Reworking an antibody against a bacterial epimerase family protein

The surface this antibody covers is a polar patch of loops and helices, with many acidic side chains and a few basic ones. It belongs to a bacterial protein of the NAD-dependent epimerase/dehydratase family, and the sequence here may be just one domain. No binder here has been made or tested, so all structures and binding effects are predictions.

The target: MSRILVTGATGKLGKTVIETLLKKMPANQIVALVRDEAKAADFKAKGVDIRFGDYDDRSSLDRAMQGAEKVLLISGGNAKNGLEQHQNVVDAAKQAGVKCMAYTSRCLKDRNTLGL

The starting antibody Fv: VH: EVQLQESGPSLVKPSQTLSLTCSVTGDSVTRNYWSWIRKFPGNKLEYMGYIYHNGNTYYHPSLKSRISITRDTSKNQYYLQLNSVTTEDTATYYCARNKAYYWGQGTSVTVSS VL: DIVLTQSPATLSVTPGDSVSLSCRASQSVDDYLHWYQQKSHESPRLLIKYARNLMSGIPSRFSGSGSGTDFTLSINSVETEDFGMYFCQQGYEYPLTFGGGTKLEIK

Structure prediction before any mutation:
């Protein structure tokens, strides 16, 4: 059973990704990483696993990554230090033993070209 | 429980180097951001900079020529060095984790002849 | 640098009053706005991160709202332990900056 964690899950691209994944796999295999769980209520109602993560709080990322096999890193941060925040996610995923990561740059078609 | 404790001199003369230590328990200085923040008389706060888990540092542009933040992973400590101090560096100095989320107790430093 | 302007500078209230503290950013910081409390002789304590996310252990009478440039910290029914300084801080862009603070004091 493969668990896919999606960052930026409440952003425009992230919502589209989760909606697409819901057509292809069970909701309980999808983990949505969010900073504000209230914004993910629709996904929670559909059975998606909602986890809190703060890119400036490494411990929150370590907890969120538990049990994830794959991570889709969606470039959706608005802060000007966004590359730094993405590195924090990569580091937490490596520590948790995540075996596959993909990265997207706000374009849905770029997601699949990163291959992990 | 994570604790941060500042230590160092309370009085430093102008032109000298201010050196402070932050001792960390309950977490590792090789994880997250470890910062120095100071509060001037009059309640003005300034984010001075950090050392990140990979050893990279960030310094406020106005301090860049005089500031150094380093760490000793074996002691689980990190340090502030501020060169060529003036009376304008008189402040309460705080260490902080996760940039500015969790603060130490603070240590008052006066720069005076 | 992003300037955070807090108003009022001082807010005098009686325990039981409900209050709102303002923080205005010189440019958009999205939701990268955090609120801190500092009581006399204590270090700052994080109350709210990302505009509205209440930290564990902070009483529910505290709440935050806003995005972009205008942010509010609200305290419903102020208690005597709430008096002190309140600071906002932006995490959107370096250098990270703080507001000048609002002093909440007993009337």
């Amino acid at each position: 059973m493969s668990r896919i964690l999606v960052t930026g899950a409440t952003g425009k691209l992230g919502k589209t990704v989760i909606e697409t994944l819901l057509k292809k796999m069970p909701a309980n295999q999808i983990v949505a990483l969010v900073r504000d769980e209230a914004k993910a209520a629709d996904f929670k109602a559909k059975g998606v696993d909602i986890r809190f993560g703060d890119y400036d709080d490494r411990s929150s990322l370590d907890r969120a990554m538990q049990g994830a096999e794959k991570v889709l890193l969606i470039s959706g941060g608005n802060a000007k230090n966004g590359l730094e925040q993405h590195q924090n996610v990569v580091d937490a995923a490596k520590q948790a033993g995540v075996k596959c990561m993909a990265y997207t740059s706000r374009c849905l078609k770029d997601r699949n070209t990163l291959g992990l | 429980e994570v604790q941060l404790q500042e230590s160092g001199p309370s009085l430093v003369k102008p032109s000298q180097t201010l050196s402070l230590t932050c001792s960390v328990t309950g977490d590792s200085v090789t994880r997250n951001y470890w910062s120095w923040i100071r509060k001037f008389p009059g309640n003005k706060l300034e984010y001075m900079g950090y050392i990140y888990h990979n050893g990279n540092t960030y310094y406020h542009p106005s301090l860049k020529s005089r500031i150094s933040i380093t760490r000793d992973t074996s002691k689980n400590q990190y340090y502030l060095q501020l060169n060529s101090v003036t009376t304008e560096d008189t402040a309460t100095y705080y260490c902080a984790r996760n940039k500015a989320y969790y603060w130490g107790q603070g240590t008052s430093v006066t720069v005076s002849s | 640098d992003i300037v955070l302007t807090q108003s009022p500078a001082t807010l005098s209230v009686t325990p039981g009053d409900s209050v709102s503290l303002s923080c205005r950013a010189s440019q958009s910081v999205d939701d990268y706005l955090h609120w801190y409390q500092q009581k006399s002789h204590e270090s700052p304590r994080l109350l709210i991160k990302y505009a509205r996310n209440l930290m564990s252990g902070i009483p529910s009478r505290f709440s935050g709202s806003g995005s972009g440039t205008d942010f509010t910290l609200s305290i419903n029914s102020v208690e005597t332990e709430d008096f002190g300084m309140y600071f906002c801080q932006q995490g959107y862009e370096y250098p990270l900056t703080f507001g000048g603070g609002t002093k909440l004091e007993i009337k």

Numbering is sequential along each chain, rather than by an antibody scheme. Binder residues carry HC or LC for the heavy or light chain, and residues without a prefix are the target's. At the start, the heavy chain covers Asp54 to Arg58 and the helix bearing Glu84, Asn88 and Asp91. The light chain reaches Arg35, Asp36 and the stretch from Asn78 to Asn81, and shares Asp54. Each variant is built on the best design so far and compared with it.

If HC N98I is made in CDR-H3, binding is likely to be better. HC Asn98 lies against Asp57, and isoleucine does the same, while HC His53 loses some contact with Asp91 and LC Asp30 its hydrogen bond to Asn78. These contacts don't explain the gain, though a branched hydrocarbon may simply fill the space better. The substitution stays.

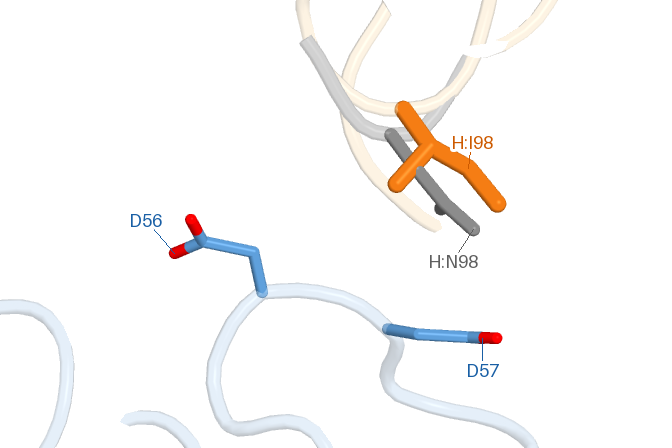
HC N98I beside Asp56 and Asp57, with the old side chain in gray, the new one in orange and target residues in blue. These views use one predicted model apiece and draw its polar contacts as dashes; the text goes by what most predictions agree on, which may be fewer bonds.

Swapping in LC N53R in CDR-L2 and LC G91S in CDR-L3 gives a stronger predicted binder. LC Asn53 only grazes Arg35, whereas the longer arginine forms a salt bridge with Glu37 and rests against Phe52. Its neighbor LC Arg52 also pairs with Asp36. LC Gly91 hardly reaches Asn81, and serine finds no steady partner. The arginine looks the likelier contributor, but this variant cannot separate the two, and both carry forward.

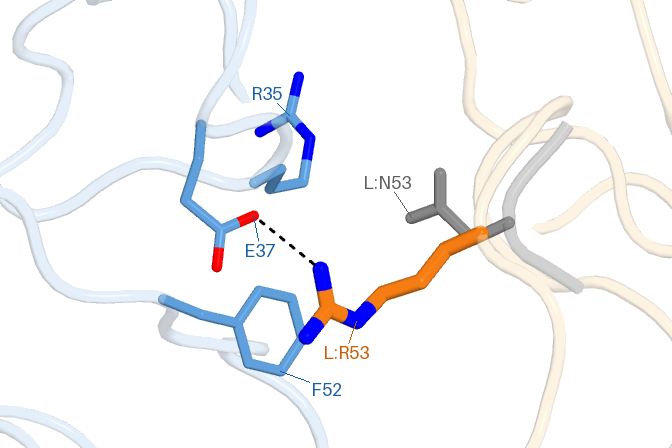
LC N53R with Arg35, Glu37 and Phe52.

A quick look at LC Y50K, in CDR-L2, suggests it hurts binding badly. LC Tyr50 sets its ring against Arg35 and Asp54 and hydrogen-bonds to the latter. With lysine, no reliable binding pose emerges, so there are no new contacts to read. A flexible, positive side chain is plausibly a poor stand-in for a flat ring beside an arginine. The tyrosine remains.

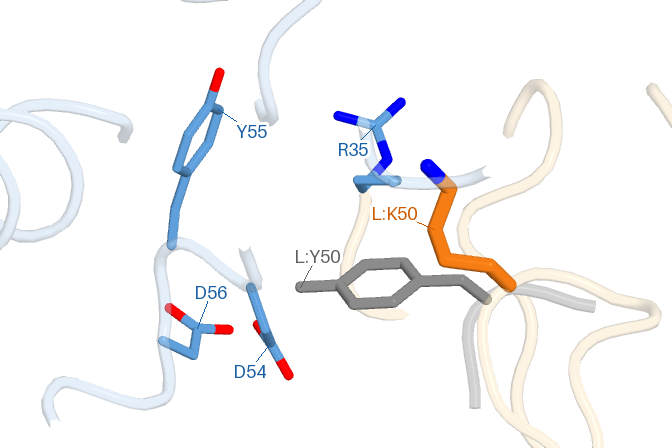
LC Y50K laid onto the earlier design's pose, near Arg35, Asp54, Tyr55 and Asp56.

If HC Y101W in CDR-H3 is combined with LC Y50F, binding is likely to be far poorer. Both new rings still touch Asp54, and LC Phe50 still meets Arg35, but neither keeps the hydrogen bond its tyrosine gave to Asp54. Either loss, or the bulk of tryptophan, could be responsible. The pair is dropped.

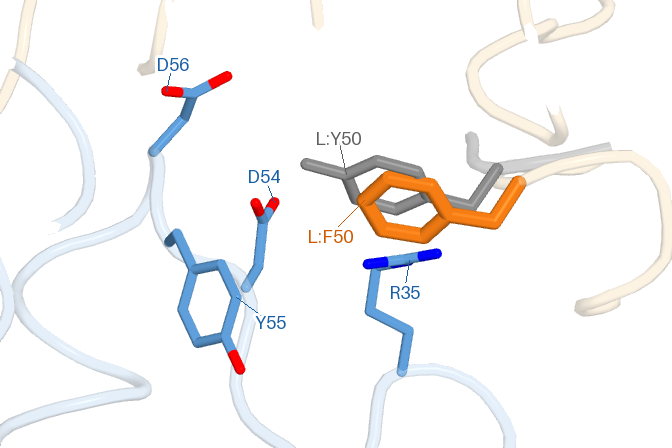
LC Y50F with Arg35, Asp54, Tyr55 and Asp56.

Swapping in HC I98H is expected to weaken the binder. In the best design so far, HC Ile98 spans Asp56 and Asp57, while histidine reaches only Asp57. New contacts elsewhere, HC Asn32 with Arg58 and LC Tyr32 with Gln85, apparently don't compensate. Shape seems to matter more here than polarity, and isoleucine stays.

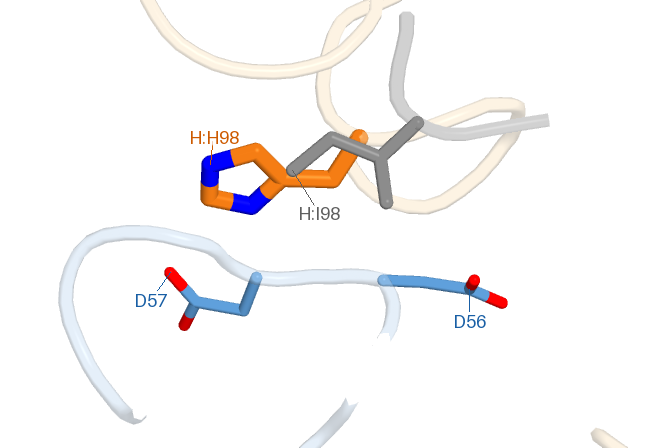
HC I98H beside Asp56 and Asp57.

Taken alone, LC Y50F seems to help predicted binding. The hydrogen bond to Asp54 goes, but the ring stays against Arg35 and Asp54 and now meets Phe52 too. Aromatic contact is evidently worth more here than a hydroxyl, which also points to HC Y101W as the trouble in the earlier pair. LC Phe50 is kept.

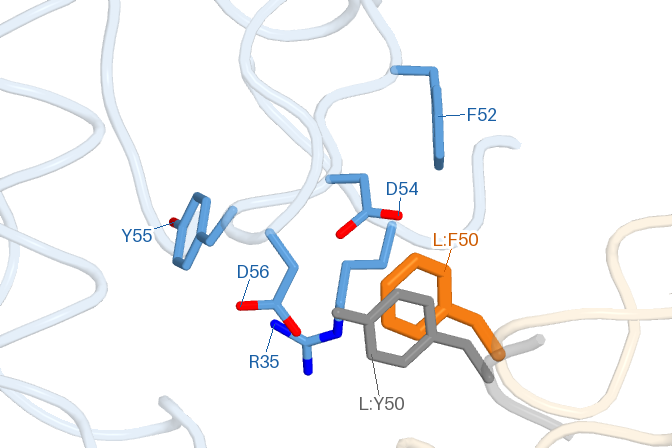
LC Y50F with Arg35, Phe52, Asp54, Tyr55 and Asp56.

If LC F50Y is made along with LC Y94L in CDR-L3, binding is likely to be poorer. The restored tyrosine regains its bond to Asp54 and loses Phe52. Leucine still touches Asn81 but cannot make the hydrogen bonds LC Tyr94 offers to Asn81 and Glu84. Undoing the previous gain could account for the result, so the leucine's share is unclear. Neither is kept.

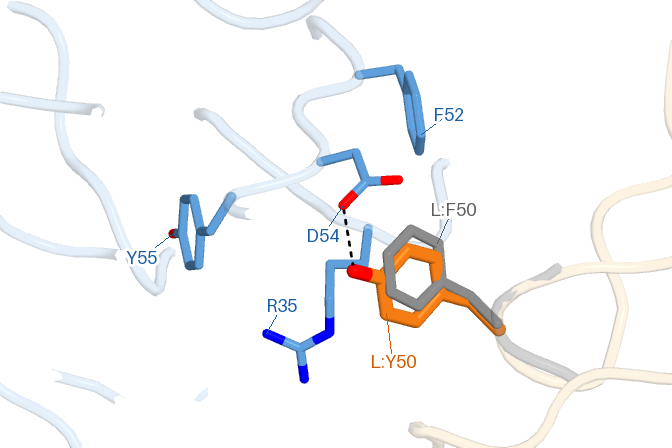
LC F50Y with Arg35, Phe52, Asp54 and Tyr55.

Swapping in HC Y101P leaves a much weaker binder in the prediction. HC Tyr101 both leans on Asp54 and hydrogen-bonds to it, and the proline variant yields no trustworthy pose. Proline has neither the reach nor the hydroxyl, and it may also distort CDR-H3. It is set aside.

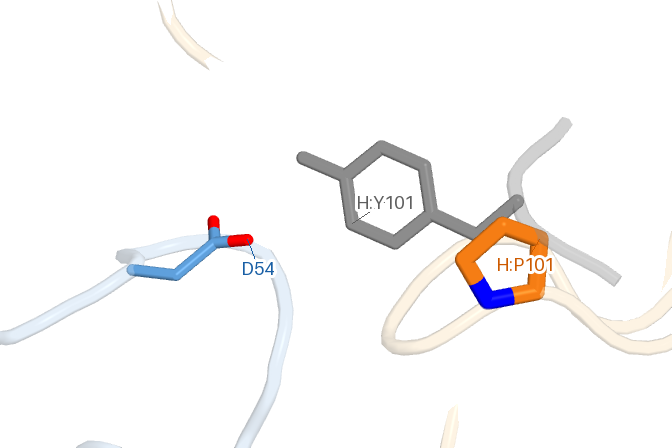
HC Y101P laid onto the earlier design's pose, near Asp54.

At first glance, LC Y32I in CDR-L1 improves predicted binding. LC Tyr32 touches Arg35, Asn78 and Ala79, hydrogen-bonding to Arg35 and the Ala79 backbone, while isoleucine only nestles against Arg35. Elsewhere, LC Asp31 gains a salt bridge with Lys39 but nears the like-charged Asp36, and HC Tyr52 reaches Gln87. Other contacts fade, including the salt bridge from LC Asp30 to Arg35. The smaller side chain may let the interface settle differently, though the contacts give no clear explanation. This becomes the best design so far.

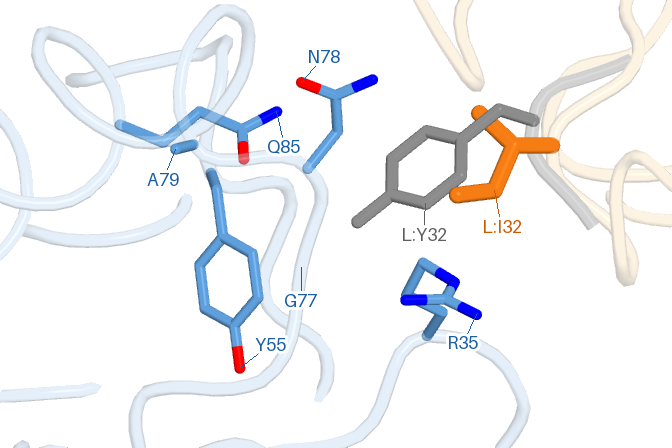
LC Y32I with Arg35, Tyr55, Gly77, Asn78, Ala79 and Gln85.

If HC I98H is made in this new background, binding is again likely to be poorer. Histidine only brushes Asp56 and Asp57, where isoleucine sits snugly. LC Tyr94 gains a hydrogen bond to Asn81, and HC Tyr52 loses Gln87. The repeat supports the idea that isoleucine's shape suits this spot, and it stays.

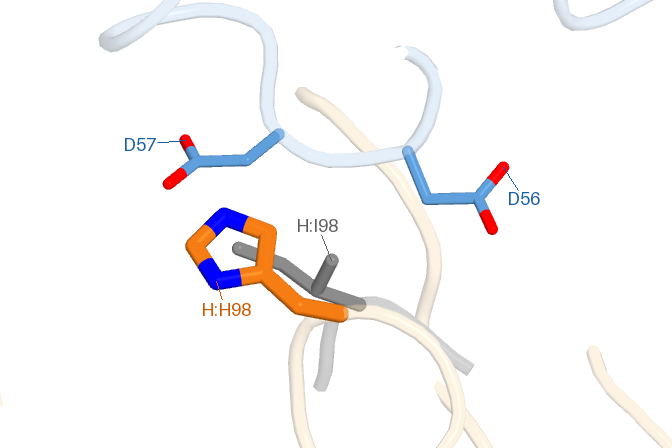
HC I98H against Asp56 and Asp57.

Swapping in LC Y92V in CDR-L3 should leave an equally good binder, by prediction. LC Tyr92 starts out well engaged with Asn78 through Lys80, but by now it only skims Asn78, as does valine. There seems to be little to lose, and with nothing gained the tyrosine remains.

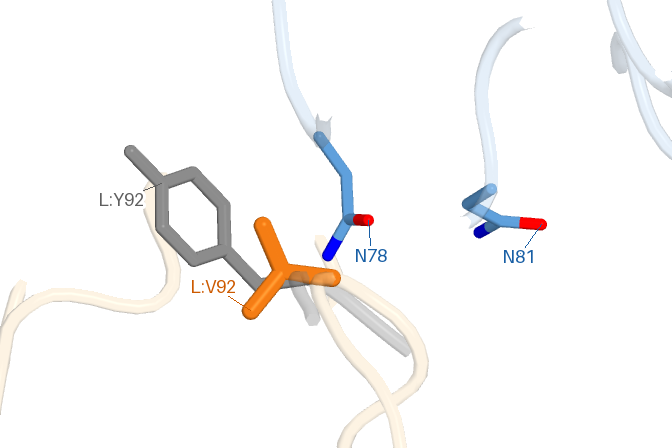
LC Y92V near Asn78 and Asn81.

A quick pass on LC K49Y, a framework substitution, predicts a loss in binding. LC Lys49 forms a salt bridge with Asp54, which tyrosine trades for contact with Phe52. The charge pair appears to be worth more than another ring beside Phe52, so lysine is retained.

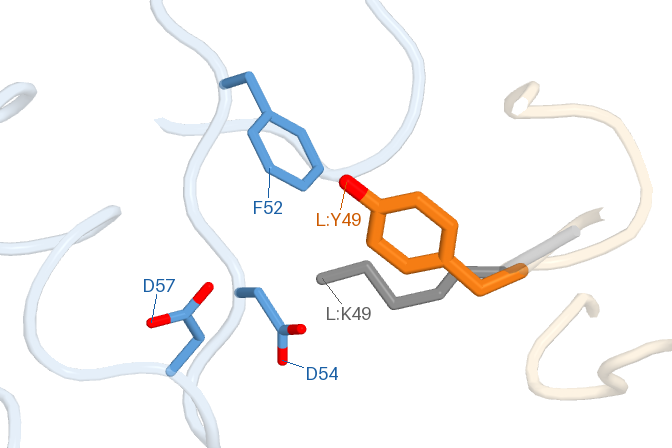
LC K49Y with Phe52, Asp54 and Asp57.

If HC Y101F is made, binding is likely to be far poorer. Only a hydroxyl is removed, yet the hydrogen bond to Asp54 disappears and the ring scarcely touches it. Farther off, HC Tyr52 loses Gln87 and HC His53 its bond to Asp91, although LC Lys49 picks up Phe52. The same substitution that helps at LC position 50 is costly here, probably because this hydroxyl holds the ring to Asp54. HC Tyr101 stays.

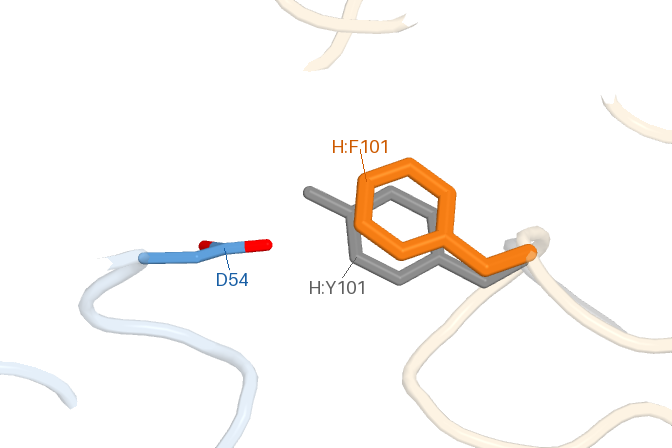
HC Y101F beside Asp54.

Swapping in LC E93D in CDR-L3 leaves predicted binding about the same. LC Glu93 now makes only glancing contact with Asn78, while the shorter aspartate lies against Lys80 and forms a salt bridge. An exposed charge pair may gain little over being surrounded by water. The substitution is not adopted.

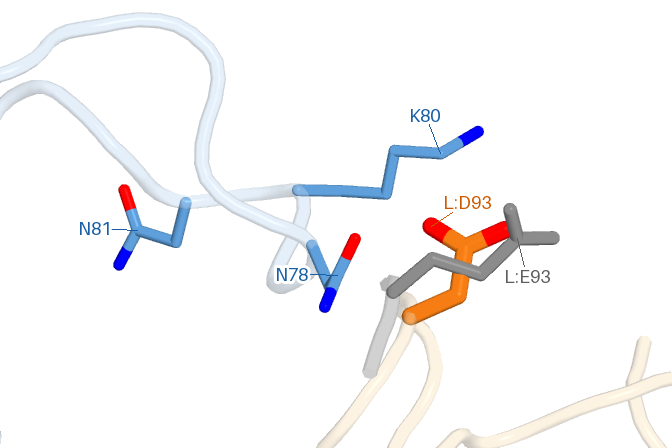
LC E93D with Asn78, Lys80 and Asn81.

On a quick look, HC Y101E hurts predicted binding. Glutamate replaces the hydrogen-bonded ring with a negative charge near Asp54 and Asp57, where repulsion is expected, and HC Tyr52 loses Gln87. The contacts don't explain why this costs less than phenylalanine. Still, every replacement tried here that yields a pose lacks the bond to Asp54, and tyrosine is kept.

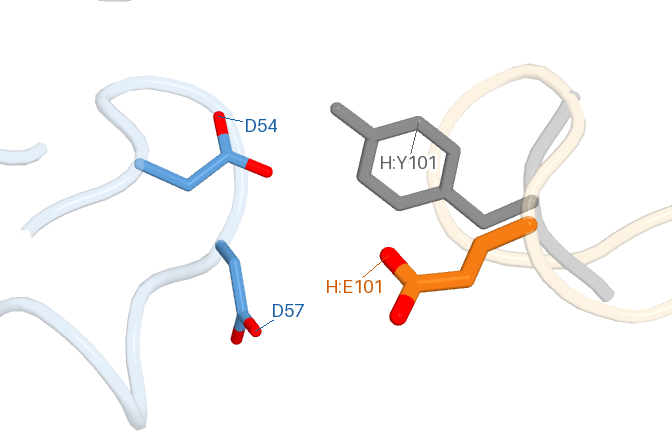
HC Y101E near Asp54 and Asp57.

If LC R53I is made, binding is likely to be much poorer. Isoleucine touches Asp36 but gives up both the Glu37 salt bridge and the contact with Phe52. The heavy chain's hold on Glu84 also shifts, with HC Tyr33 and HC Lys99 gaining polar contacts as HC Tyr50 and HC Tyr52 lose ground. This single substitution suggests that arginine's reach and charge matter, and the arginine stays.

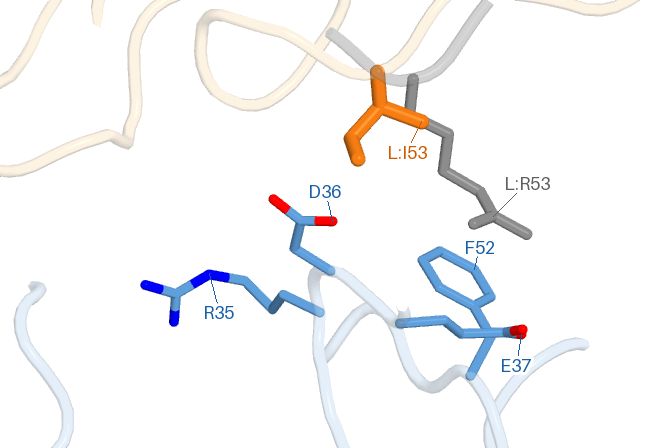
LC R53I with Arg35, Asp36, Glu37 and Phe52.

Swapping in LC R53V and LC Y94M together gives a weaker predicted binder. Valine, like isoleucine, meets Asp36 instead of Glu37 and Phe52, and methionine hardly reaches Asn81, where the tyrosine rests. Heavy-chain contacts with Gln87 and Asp91 also slip. Losing the arginine is a plausible cause, but the two effects cannot be separated, and both are dropped.

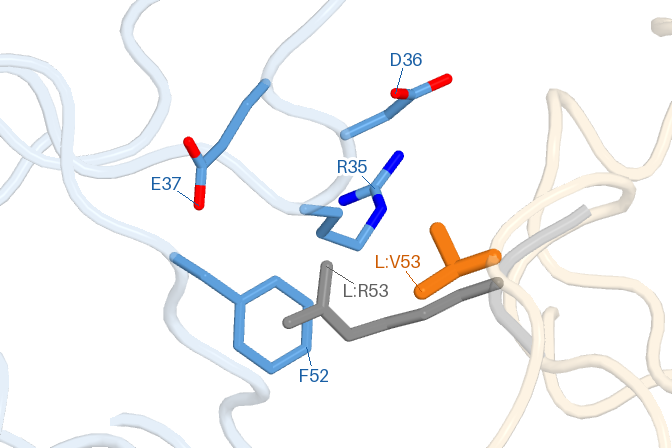
LC R53V with Arg35, Asp36, Glu37 and Phe52.

A quick pass on LC I32Y with LC R53N predicts a large loss in binding. Both restore starting residues. Tyrosine regains Ala79 and its hydrogen bond to Arg35, while asparagine bonds to the Arg35 backbone and leaves Glu37 and Phe52 behind. Contacts around Glu84 shift much as they do with LC R53I. The result fits the earlier preferences at both positions without apportioning the loss, and neither reversion is kept.

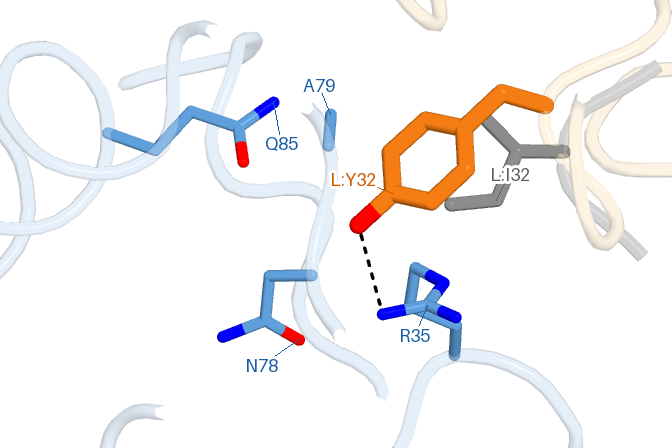
LC I32Y with Arg35, Asn78, Ala79 and Gln85.

The best design overall carries HC N98I with LC Y32I, Y50F, N53R and G91S. It is predicted to bind far better than the start, with a confidently modelled interface.

Its sequence: VH: EVQLQESGPSLVKPSQTLSLTCSVTGDSVTRNYWSWIRKFPGNKLEYMGYIYHNGNTYYHPSLKSRISITRDTSKNQYYLQLNSVTTEDTATYYCARIKAYYWGQGTSVTVSS VL: DIVLTQSPATLSVTPGDSVSLSCRASQSVDDILHWYQQKSHESPRLLIKFARRLMSGIPSRFSGSGSGTDFTLSINSVETEDFGMYFCQQSYEYPLTFGGGTKLEIK

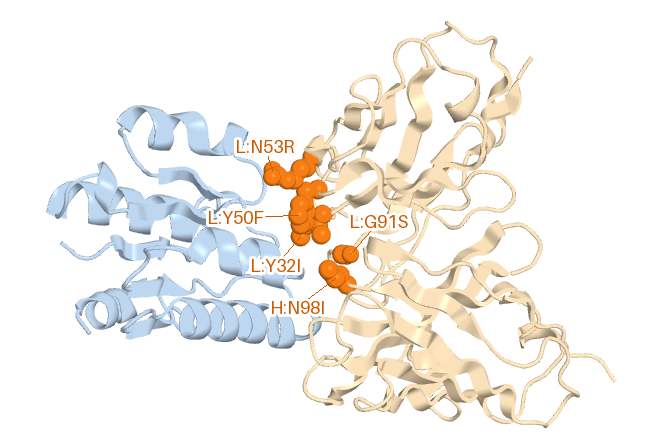
The whole final complex, with the target in pale blue, the binder in pale orange and side chains that differ from the start as orange spheres.

For this target, the predictions favor a binder centered on Asp54, with a hydrogen bond from tyrosine at HC 101 and a salt bridge from lysine at LC 49. Around that center, they favor phenylalanine at LC 50 against Arg35 and Phe52, and arginine at LC 53 reaching Glu37 and Phe52. Branched hydrophobic side chains do well at HC 98, over Asp56 and Asp57, and at LC 32, beside Arg35. HC Tyr33, Tyr50, Tyr52 and His53 hold the helix from Glu84 to Asp91, and HC Lys99 pairs with Asp56, though none of these is varied. LC 92 and 93 tolerate the substitutions tried. The changes to avoid are replacing HC Tyr101, even with another aromatic, giving up the positive charge at LC 49 or 53, and putting lysine at LC 50 or histidine at HC 98.